# Substitutions in a minibinder against a DUF7716 protein

The target was a DUF7716 domain-containing protein from Myxococcaceae, possibly represented here by a single domain.

Target sequence: MSNFEWLGNILSRIETYPWFGHALYVEGNAPFETKTRAMVLAYDVYSDEPPPLAVAHGLRRTLSVDQAQGIVMNARMQRPEVTPSELVQAFNYYWKRDAFIDFSRQ

Starting minibinder, 63 residues: REELTDEEAFRILSNLLRQAREFRRGPSSDRRILRILEDPEVFERVERYASGEGDIDIEEILR

Backbone model:
């Protein structure tokens, strides 16, 4: 339940997480890295307060699981052999730009 | 063809809001989507859009 995972690993397996009402809560600031520690946590839709575990560990809310699933699907459509590092790159791009990365322009 | 579940409708409307630049990060957009989908007329419009039977005007739905 309260296990830290590396962001690159979360993104690599993002389809296995519940998407509704869940978001990625991460340690530290952007730009994020493959070994950024994070948790996928349920949040209360009717509260703007972070989940208790995010508060306890000083984690910031980033993208919802739904958004992250879209980012990963898009990245895999461009590069079927996309790496965890490239997934984090796509995640960072979306976090900054609100748009999907285009790997051909990097 | 198939009727949408609440979760499928939520996901479709959420994506439409992002495309229209009306989506805000955090739970407030989730709350707005849930309230909009409580209207059966809106839910039906989303279903018709998903099946290719019509367009959806996001500004009209958000008013």
């Amino acid at each position: 339940m309260s296990n830290f995972e590396w962001l690159g690993n979360i993104l690599s397996r993002i389809e296995t997480y519940p998407w509704f009402g869940h978001a990625l809560y991460v340690e530290g600031n952007a730009p994020f890295e493959t070994k950024t520690r994070a948790m996928v946590l349920a949040y209360d839709v009717y509260s703007d307060e972070p989940p208790p575990l995010a508060v306890a560990h000083g984690l910031r809310r980033t993208l919802s699981v739904d958004q992250a699933q879209g980012i990963v699907m898009n990245a895999r459509m461009q590069r079927p052999e996309v790496t965890p590092s490239e997934l984090v790159q796509a995640f960072n791009y979306y976090w900054k730009r609100d748009a999907f990365i285009d790997f051909s322009r990097q | 063809r198939e009727e949408l579940t609440d979760e499928e409708a939520f996901r479709i409307l959420s994506n439409l809001l992002r495309q229209a630049r009306e989506f805000r990060r955090g739970p407030s957009s989730d709350r707005r989507i849930l309230r909009i989908l409580e209207d059966p007329e809106v839910f039906e419009r989303v279903e018709r859009y998903a099946s290719g039977e019509g367009d959806i005007d996001i500004e009209e739905i958000l008013r």

The site combined aromatic side chains, including Trp19, Phe20, Tyr43, Tyr46 and Trp95, with the acidic Asp48, Asp66 and Asp98. Helix 1 of the binder lay against target Trp19, Phe20 and Asp66, the following loop reached Trp95 and Asp98, and helix 2 met the target loop spanning Tyr43 to Asp48.

All structures and changes in binding were predicted computationally, and none was measured in the laboratory. Each mutant was built from and compared with the incumbent, the best design up to that point.

## Pro27Leu

The predicted effect of Pro27Leu on binding was negative. Pro27, in helix 2, had rested against target Tyr43 and Val45, whereas the mutant could not be placed reliably. Leucine is larger and leaves the backbone freer, and either difference may have unsettled the fit in this sequence. The starting design remained the incumbent.

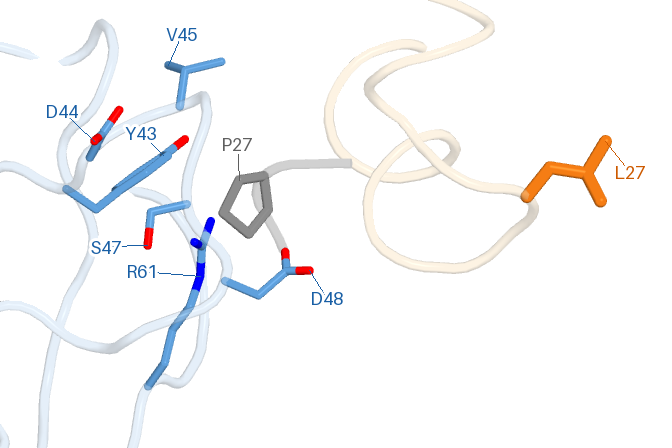
Pro27Leu overlaid on the incumbent's pose, with the old side chain gray, the new one orange and target residues, including Tyr43, Val45 and Arg61, blue. The close-ups each come from a single predicted structure, whose polar contacts are dashed; the discussion ignores those that don't recur across predictions.

## Arg11Gln + Pro27Trp

For Arg11Gln + Pro27Trp, the expected effect on affinity was detrimental. Arg11, in helix 1, had lain against target Trp19, formed a salt bridge with Asp66 and hydrogen-bonded to Gln69. Glutamine lacks the charge for that bridge, and tryptophan may have crowded target Tyr43 and Val45. No dependable pose emerged, and the pair was discarded with its effects unseparated.

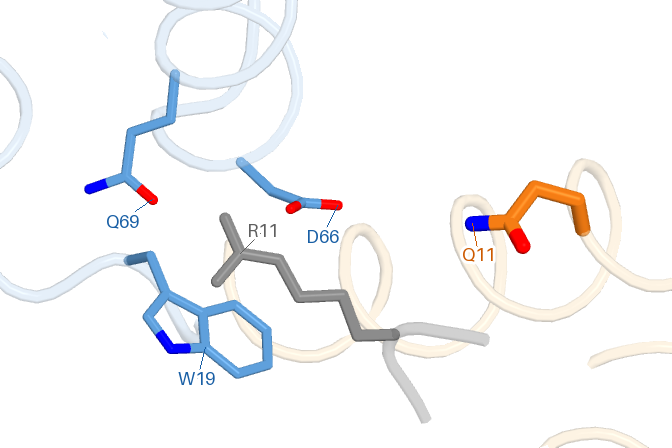
Arg11Gln overlaid on the incumbent's pose beside target Trp19, Asp66 and Gln69.

## Leu34Ile

The Leu34Ile mutant, set against the incumbent, was predicted to be a weaker binder. Leu34, in helix 2, had only grazed target Val45 and Tyr46, and the mutant's placement was uncertain, so the contacts explained little. Isoleucine branches close to the backbone and may have suited the helix less well. Leucine stayed.

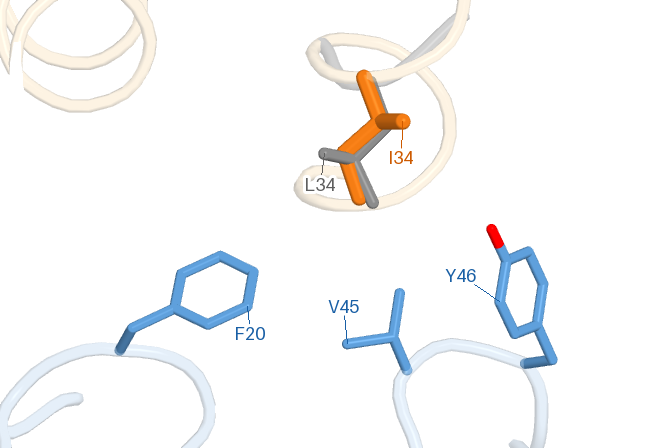
Leu34Ile superimposed on the incumbent's pose near target Phe20, Val45 and Tyr46.

## Arg25Met

With Arg25Met, the binder ended up binding worse in the prediction. From the binder's loop, Arg25 had leaned on target Trp95, hydrogen-bonded to its backbone and paired with Asp98. Methionine is similarly flexible, but its side chain has no charge and donates no hydrogen bond, which suggested that packing alone was insufficient here. The mutant lacked a reliable pose and was dropped.

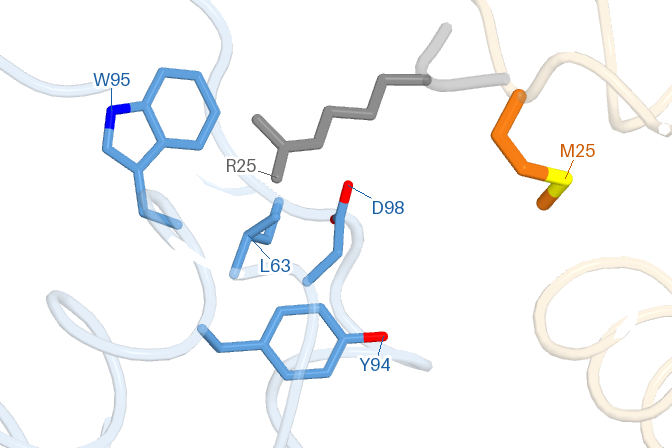
Arg25Met overlaid on the incumbent's pose among target Leu63, Tyr94, Trp95 and Asp98.

## Pro27Leu + Asp30Glu

The computed effect of Pro27Leu + Asp30Glu on binding was positive. Leu27 preserved the packing against target Tyr43 and Val45 and extended it to Arg61. Glu30 kept aspartate's hydrogen bond to target Tyr43, gave up contact with Val45 and formed a salt bridge with Arg61. Elsewhere, binder Arg25 reached target Leu63, binder Arg31 gained a hydrogen bond to the backbone of target Ser47, and binder Arg11 stopped packing against target Asp66 but kept the salt bridge.

Because Pro27Leu alone had been unfavorable, Asp30Glu made the difference in this background, probably because its extra methylene carried the carboxylate to target Arg61. The double mutant became the incumbent.

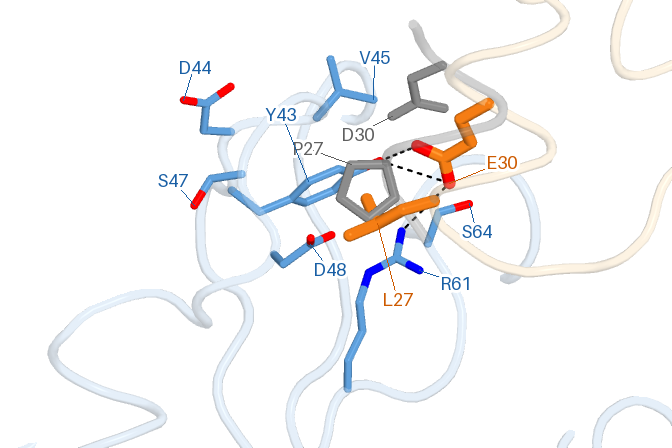
Pro27Leu + Asp30Glu with target residues including Tyr43, Val45 and Arg61.

## Phe23Ile + Arg25Lys + Glu30Asp

The predicted effect of Phe23Ile + Arg25Lys + Glu30Asp on affinity was strongly detrimental. Binder Phe23 had only brushed target Gln67 and Asp98, while binder Arg25 had engaged Leu63 and Trp95. Shortening Glu30 plausibly broke its bridge to target Arg61, but with simultaneous changes and no trustworthy pose, the cause stayed open. None was kept.

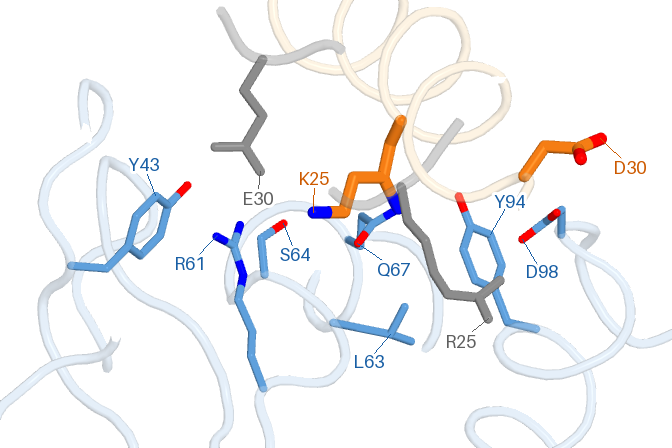
Arg25Lys + Glu30Asp with target residues including Tyr43, Arg61, Leu63 and Asp98.

## Arg21Gly + Arg25Lys

The Arg21Gly + Arg25Lys mutant was modelled as a binder about equivalent to the incumbent. Glycine gave up the loop's faint contact from position 21 to target Asp98 and Ala99. Lys25 retained the interactions with target Leu63 and Trp95 and added packing, a backbone hydrogen bond and a salt bridge with Asp98. Gains and losses may have cancelled, or both may have been small. The incumbent stood.

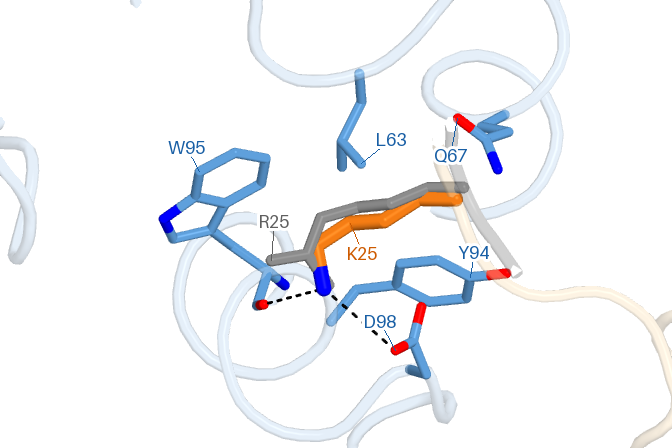
Arg25Lys with target residues including Leu63, Trp95 and Asp98.

## Arg21Asn + Phe23Ile + Arg31His

With Arg21Asn + Phe23Ile + Arg31His, the binder was expected to bind far worse. Its loop residues 21 and 23 had made only marginal contact. Arg31 in helix 2, however, had packed against target Val45 and Tyr46, hydrogen-bonded to the backbones of Val45 and Ser47, and paired with Asp48. The shorter, mostly neutral histidine probably could not sustain this network, although it was not tested alone. The mutant had no clear placement and was rejected.

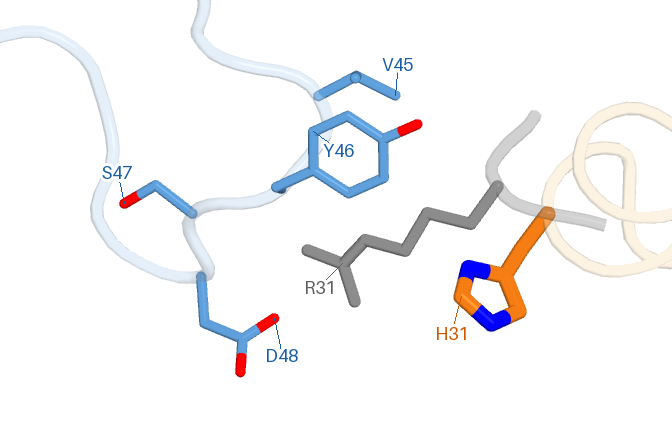
Arg31His overlaid on the incumbent's pose beside target Val45, Tyr46, Ser47 and Asp48.

## Arg24His + Arg31Phe

The modelled effect of Arg24His + Arg31Phe on binding was strongly negative. Loop residue Arg24 had scarcely reached target Asp98, making position 31 the likelier, though unproven, cause. Phenylalanine offers packing surface but can neither donate side-chain hydrogen bonds nor pair with target Asp48. No reliable complex emerged, and both arginines stayed.

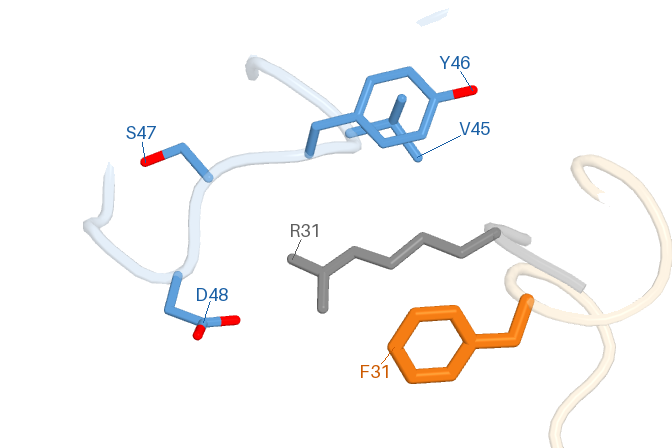
Arg31Phe superimposed on the incumbent's pose beside target Val45, Tyr46, Ser47 and Asp48.

## Arg25His

For Arg25His, the predicted effect on affinity was beneficial. Histidine maintained the packing against target Leu63 and Trp95 and the hydrogen bond to the Trp95 backbone. It also lay against target Asp98 and bonded to it through its own backbone. The compact polar ring may have seated the loop better, although lysine, accompanied by Arg21Gly, had made similar contacts without a net gain. His25 was carried forward.

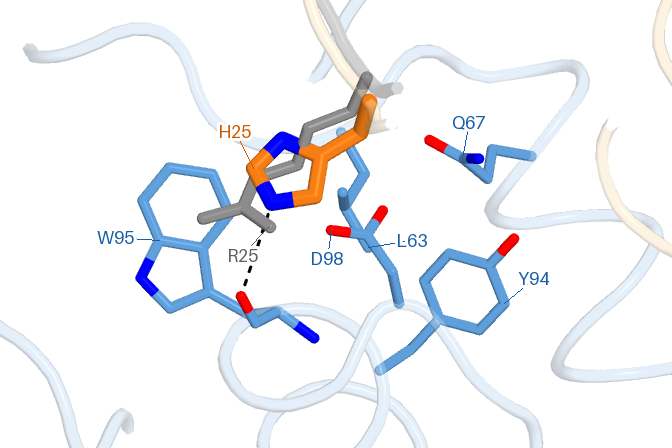
Arg25His with target residues including Leu63, Trp95 and Asp98.

## Arg11Leu

Set against the incumbent, the Arg11Leu mutant was a far weaker binder in the prediction. Leucine might cover target Trp19, but it cannot reproduce arginine's salt bridge with Asp66 or hydrogen bond to Gln69. Although its pose was uncertain, this single substitution suggested that arginine's charged tip mattered. Arg11 was retained.

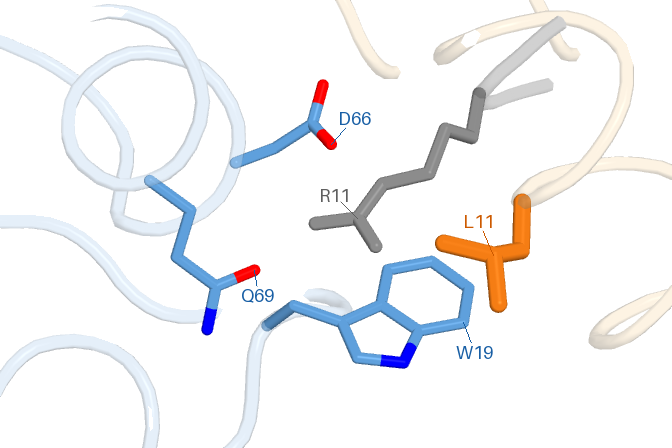
Arg11Leu with target Trp19, Asp66 and Gln69.

## Asn15Arg + Arg18Phe + Arg45Gln

With Asn15Arg + Arg18Phe + Arg45Gln, the binder was predicted to bind better. In helix 1, Arg18 had paired with target Asp66 and touched Gln67, while Asn15 had made no lasting contact. Now Arg15 supplied the bridge to Asp66, and Phe18 lay against target Tyr94, Asp98, Ala99 and Phe100. Binder position 45, in helix 3, had no stable contact before or after.

The helix thus appeared to preserve a charge pair while adding aromatic packing, though no substitution could be credited individually. All three entered the incumbent.

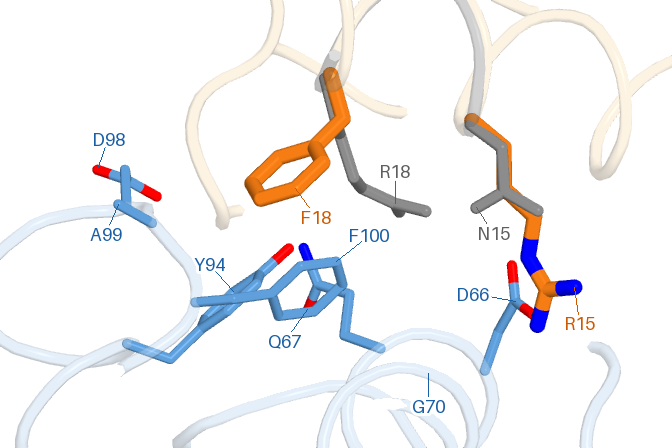
Asn15Arg + Arg18Phe with target residues including Asp66, Tyr94, Asp98 and Phe100.

## Glu2Arg + Thr5Ser + Phe23Leu

The computed effect of Glu2Arg + Thr5Ser + Phe23Leu on binding was positive. None of the new loop residues touched the target consistently, and Phe23's slight contact with target Gln67 and Asp98 disappeared. Binder Gln19 settled against target Phe100, while binder Phe18 withdrew from Tyr94, Asp98 and Ala99. These contacts did not account for the improvement. The mutant became the incumbent.

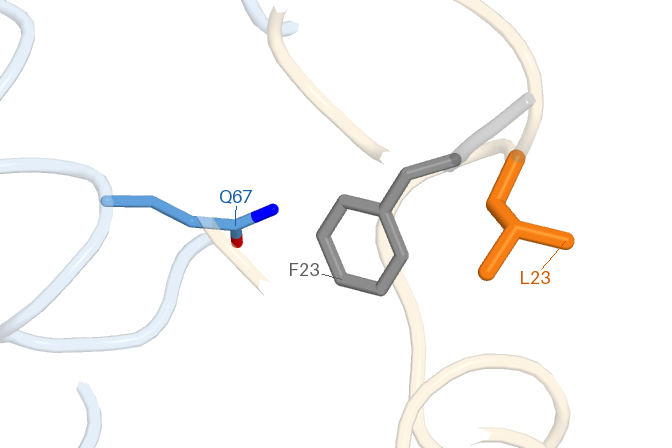
Phe23Leu near target Gln67.

## Ser51Asn

For Ser51Asn, essentially no effect on affinity was expected. Neither residue made persistent contact with the target from this position in helix 3, so exchanging small polar side chains presumably left the interface undisturbed. Serine stayed.

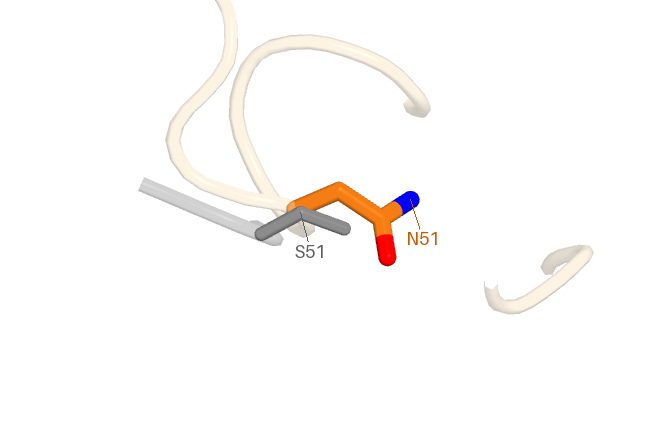
Ser51Asn, with no target residue near enough to be drawn.

## Gly26Leu

The Gly26Leu mutant was modelled as a much weaker binder than the incumbent. Gly26, just before helix 2, had only skimmed target Arg61, and the mutant could not be positioned with confidence. Glycine permits tight turns and close approach, so leucine may have strained the loop or crowded the target. It was discarded.

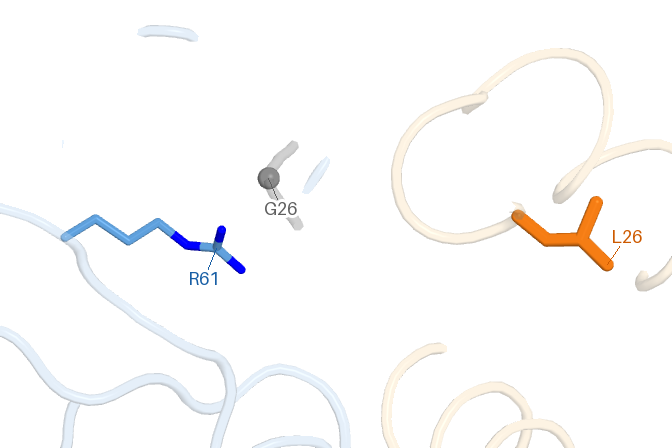
Gly26Leu overlaid on the incumbent's pose beside target Arg61.

## His25Arg + Leu27Ile + Glu30Asp

With His25Arg + Leu27Ile + Glu30Asp, predicted binding ended up far worse. Arg25 still met target Leu63 and Trp95, but traded histidine's packing and backbone hydrogen bond with Asp98 for a salt bridge there and a bond to the Trp95 backbone. Ile27 touched the same residues as leucine. Asp30 kept the hydrogen bond to target Tyr43 and touched Val45, but lost the bridge to Arg61.

Elsewhere, binder Arg15 bonded to the backbone of target Asp66, and binder Phe18 regained Tyr94 and Asp98. Binder Gln19, Arg24 and Leu34 lost their packing against target Phe100, Asp98 and Tyr46, respectively. Reversing two previously favorable substitutions probably contributed to the decline, and the incumbent stood.

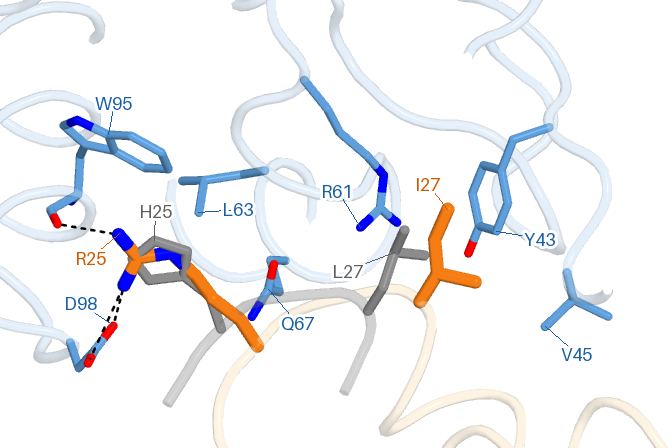
His25Arg + Leu27Ile with target residues including Tyr43, Val45, Arg61, Trp95 and Asp98.

## Glu7Leu + Arg11Pro + Leu23Gly

The predicted effect of Glu7Leu + Arg11Pro + Leu23Gly on binding was strongly negative. Glu7 had rested on target Trp19 and Phe20, whereas binder Leu23 had no regular partner. Proline removed Arg11's means of bonding to target Asp66 and Gln69 and may also have distorted helix 1, although its share of the loss was not isolated. The mutant lacked a dependable pose and was dropped.

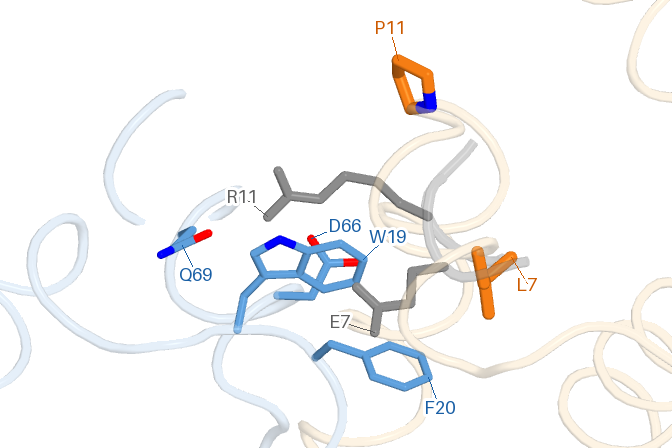
Glu7Leu + Arg11Pro overlaid on the incumbent's pose with target Trp19, Phe20, Asp66 and Gln69.

## Arg11Ile

For Arg11Ile, the expected effect on affinity was severely detrimental. Like leucine, isoleucine offered hydrocarbon to target Trp19 but no polar partner for Asp66 or Gln69, and no reliable pose was found. The similar outcomes of these isomers pointed to the missing arginine more than to side-chain branching. Arg11 stayed.

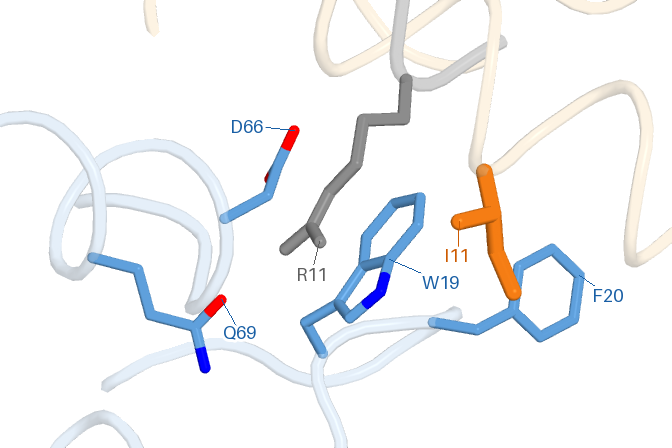
Arg11Ile with target Trp19, Phe20, Asp66 and Gln69.

## The final design and the target's preferences

The best design carried Glu2Arg + Thr5Ser + Asn15Arg + Arg18Phe + Phe23Leu + Arg25His + Pro27Leu + Asp30Glu + Arg45Gln. It was predicted to bind far better than the starting design, with a confidently modelled interface.

Final sequence: RRELSDEEAFRILSRLLFQARELRHGLSSERRILRILEDPEVFEQVERYASGEGDIDIEEILR

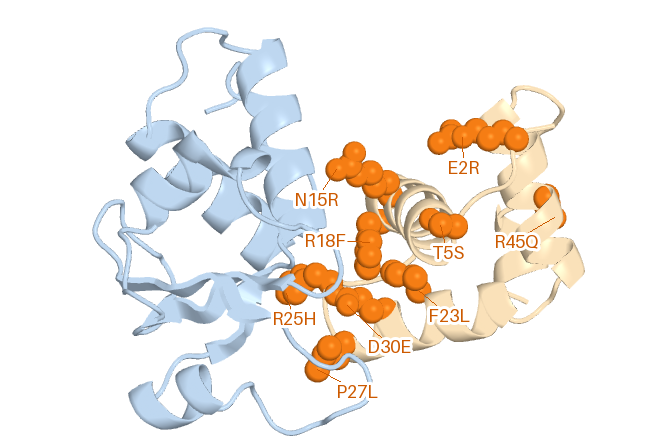
The final complex, with the target pale blue, the binder pale orange and side chains that differ from the start as orange spheres.

The predictions favored arginine where the target placed an aspartate near an aromatic ring: binder Arg11 at Trp19 and Asp66, and binder Arg31 at Tyr46, Asp48 and the neighboring backbone. Only Arg11 was tested by single substitutions. They also favored histidine at binder position 25, against target Leu63, Trp95 and Asp98, and a glutamate at 30 long enough to reach target Arg61, accompanied by Leu27 over target Tyr43 and Val45. Binder Arg15, paired with target Asp66, and Phe18 were supported only as part of a group.

The changes to avoid, by the same predictions, were uncharged replacements for Arg11 and probably Arg31, methionine at 25, bulk in place of Gly26, isoleucine at 34, and aspartate at 30 alongside Leu27. Despite the site's many aromatic residues, the favored side chains generally combined packing with a well-placed charge or hydrogen bond.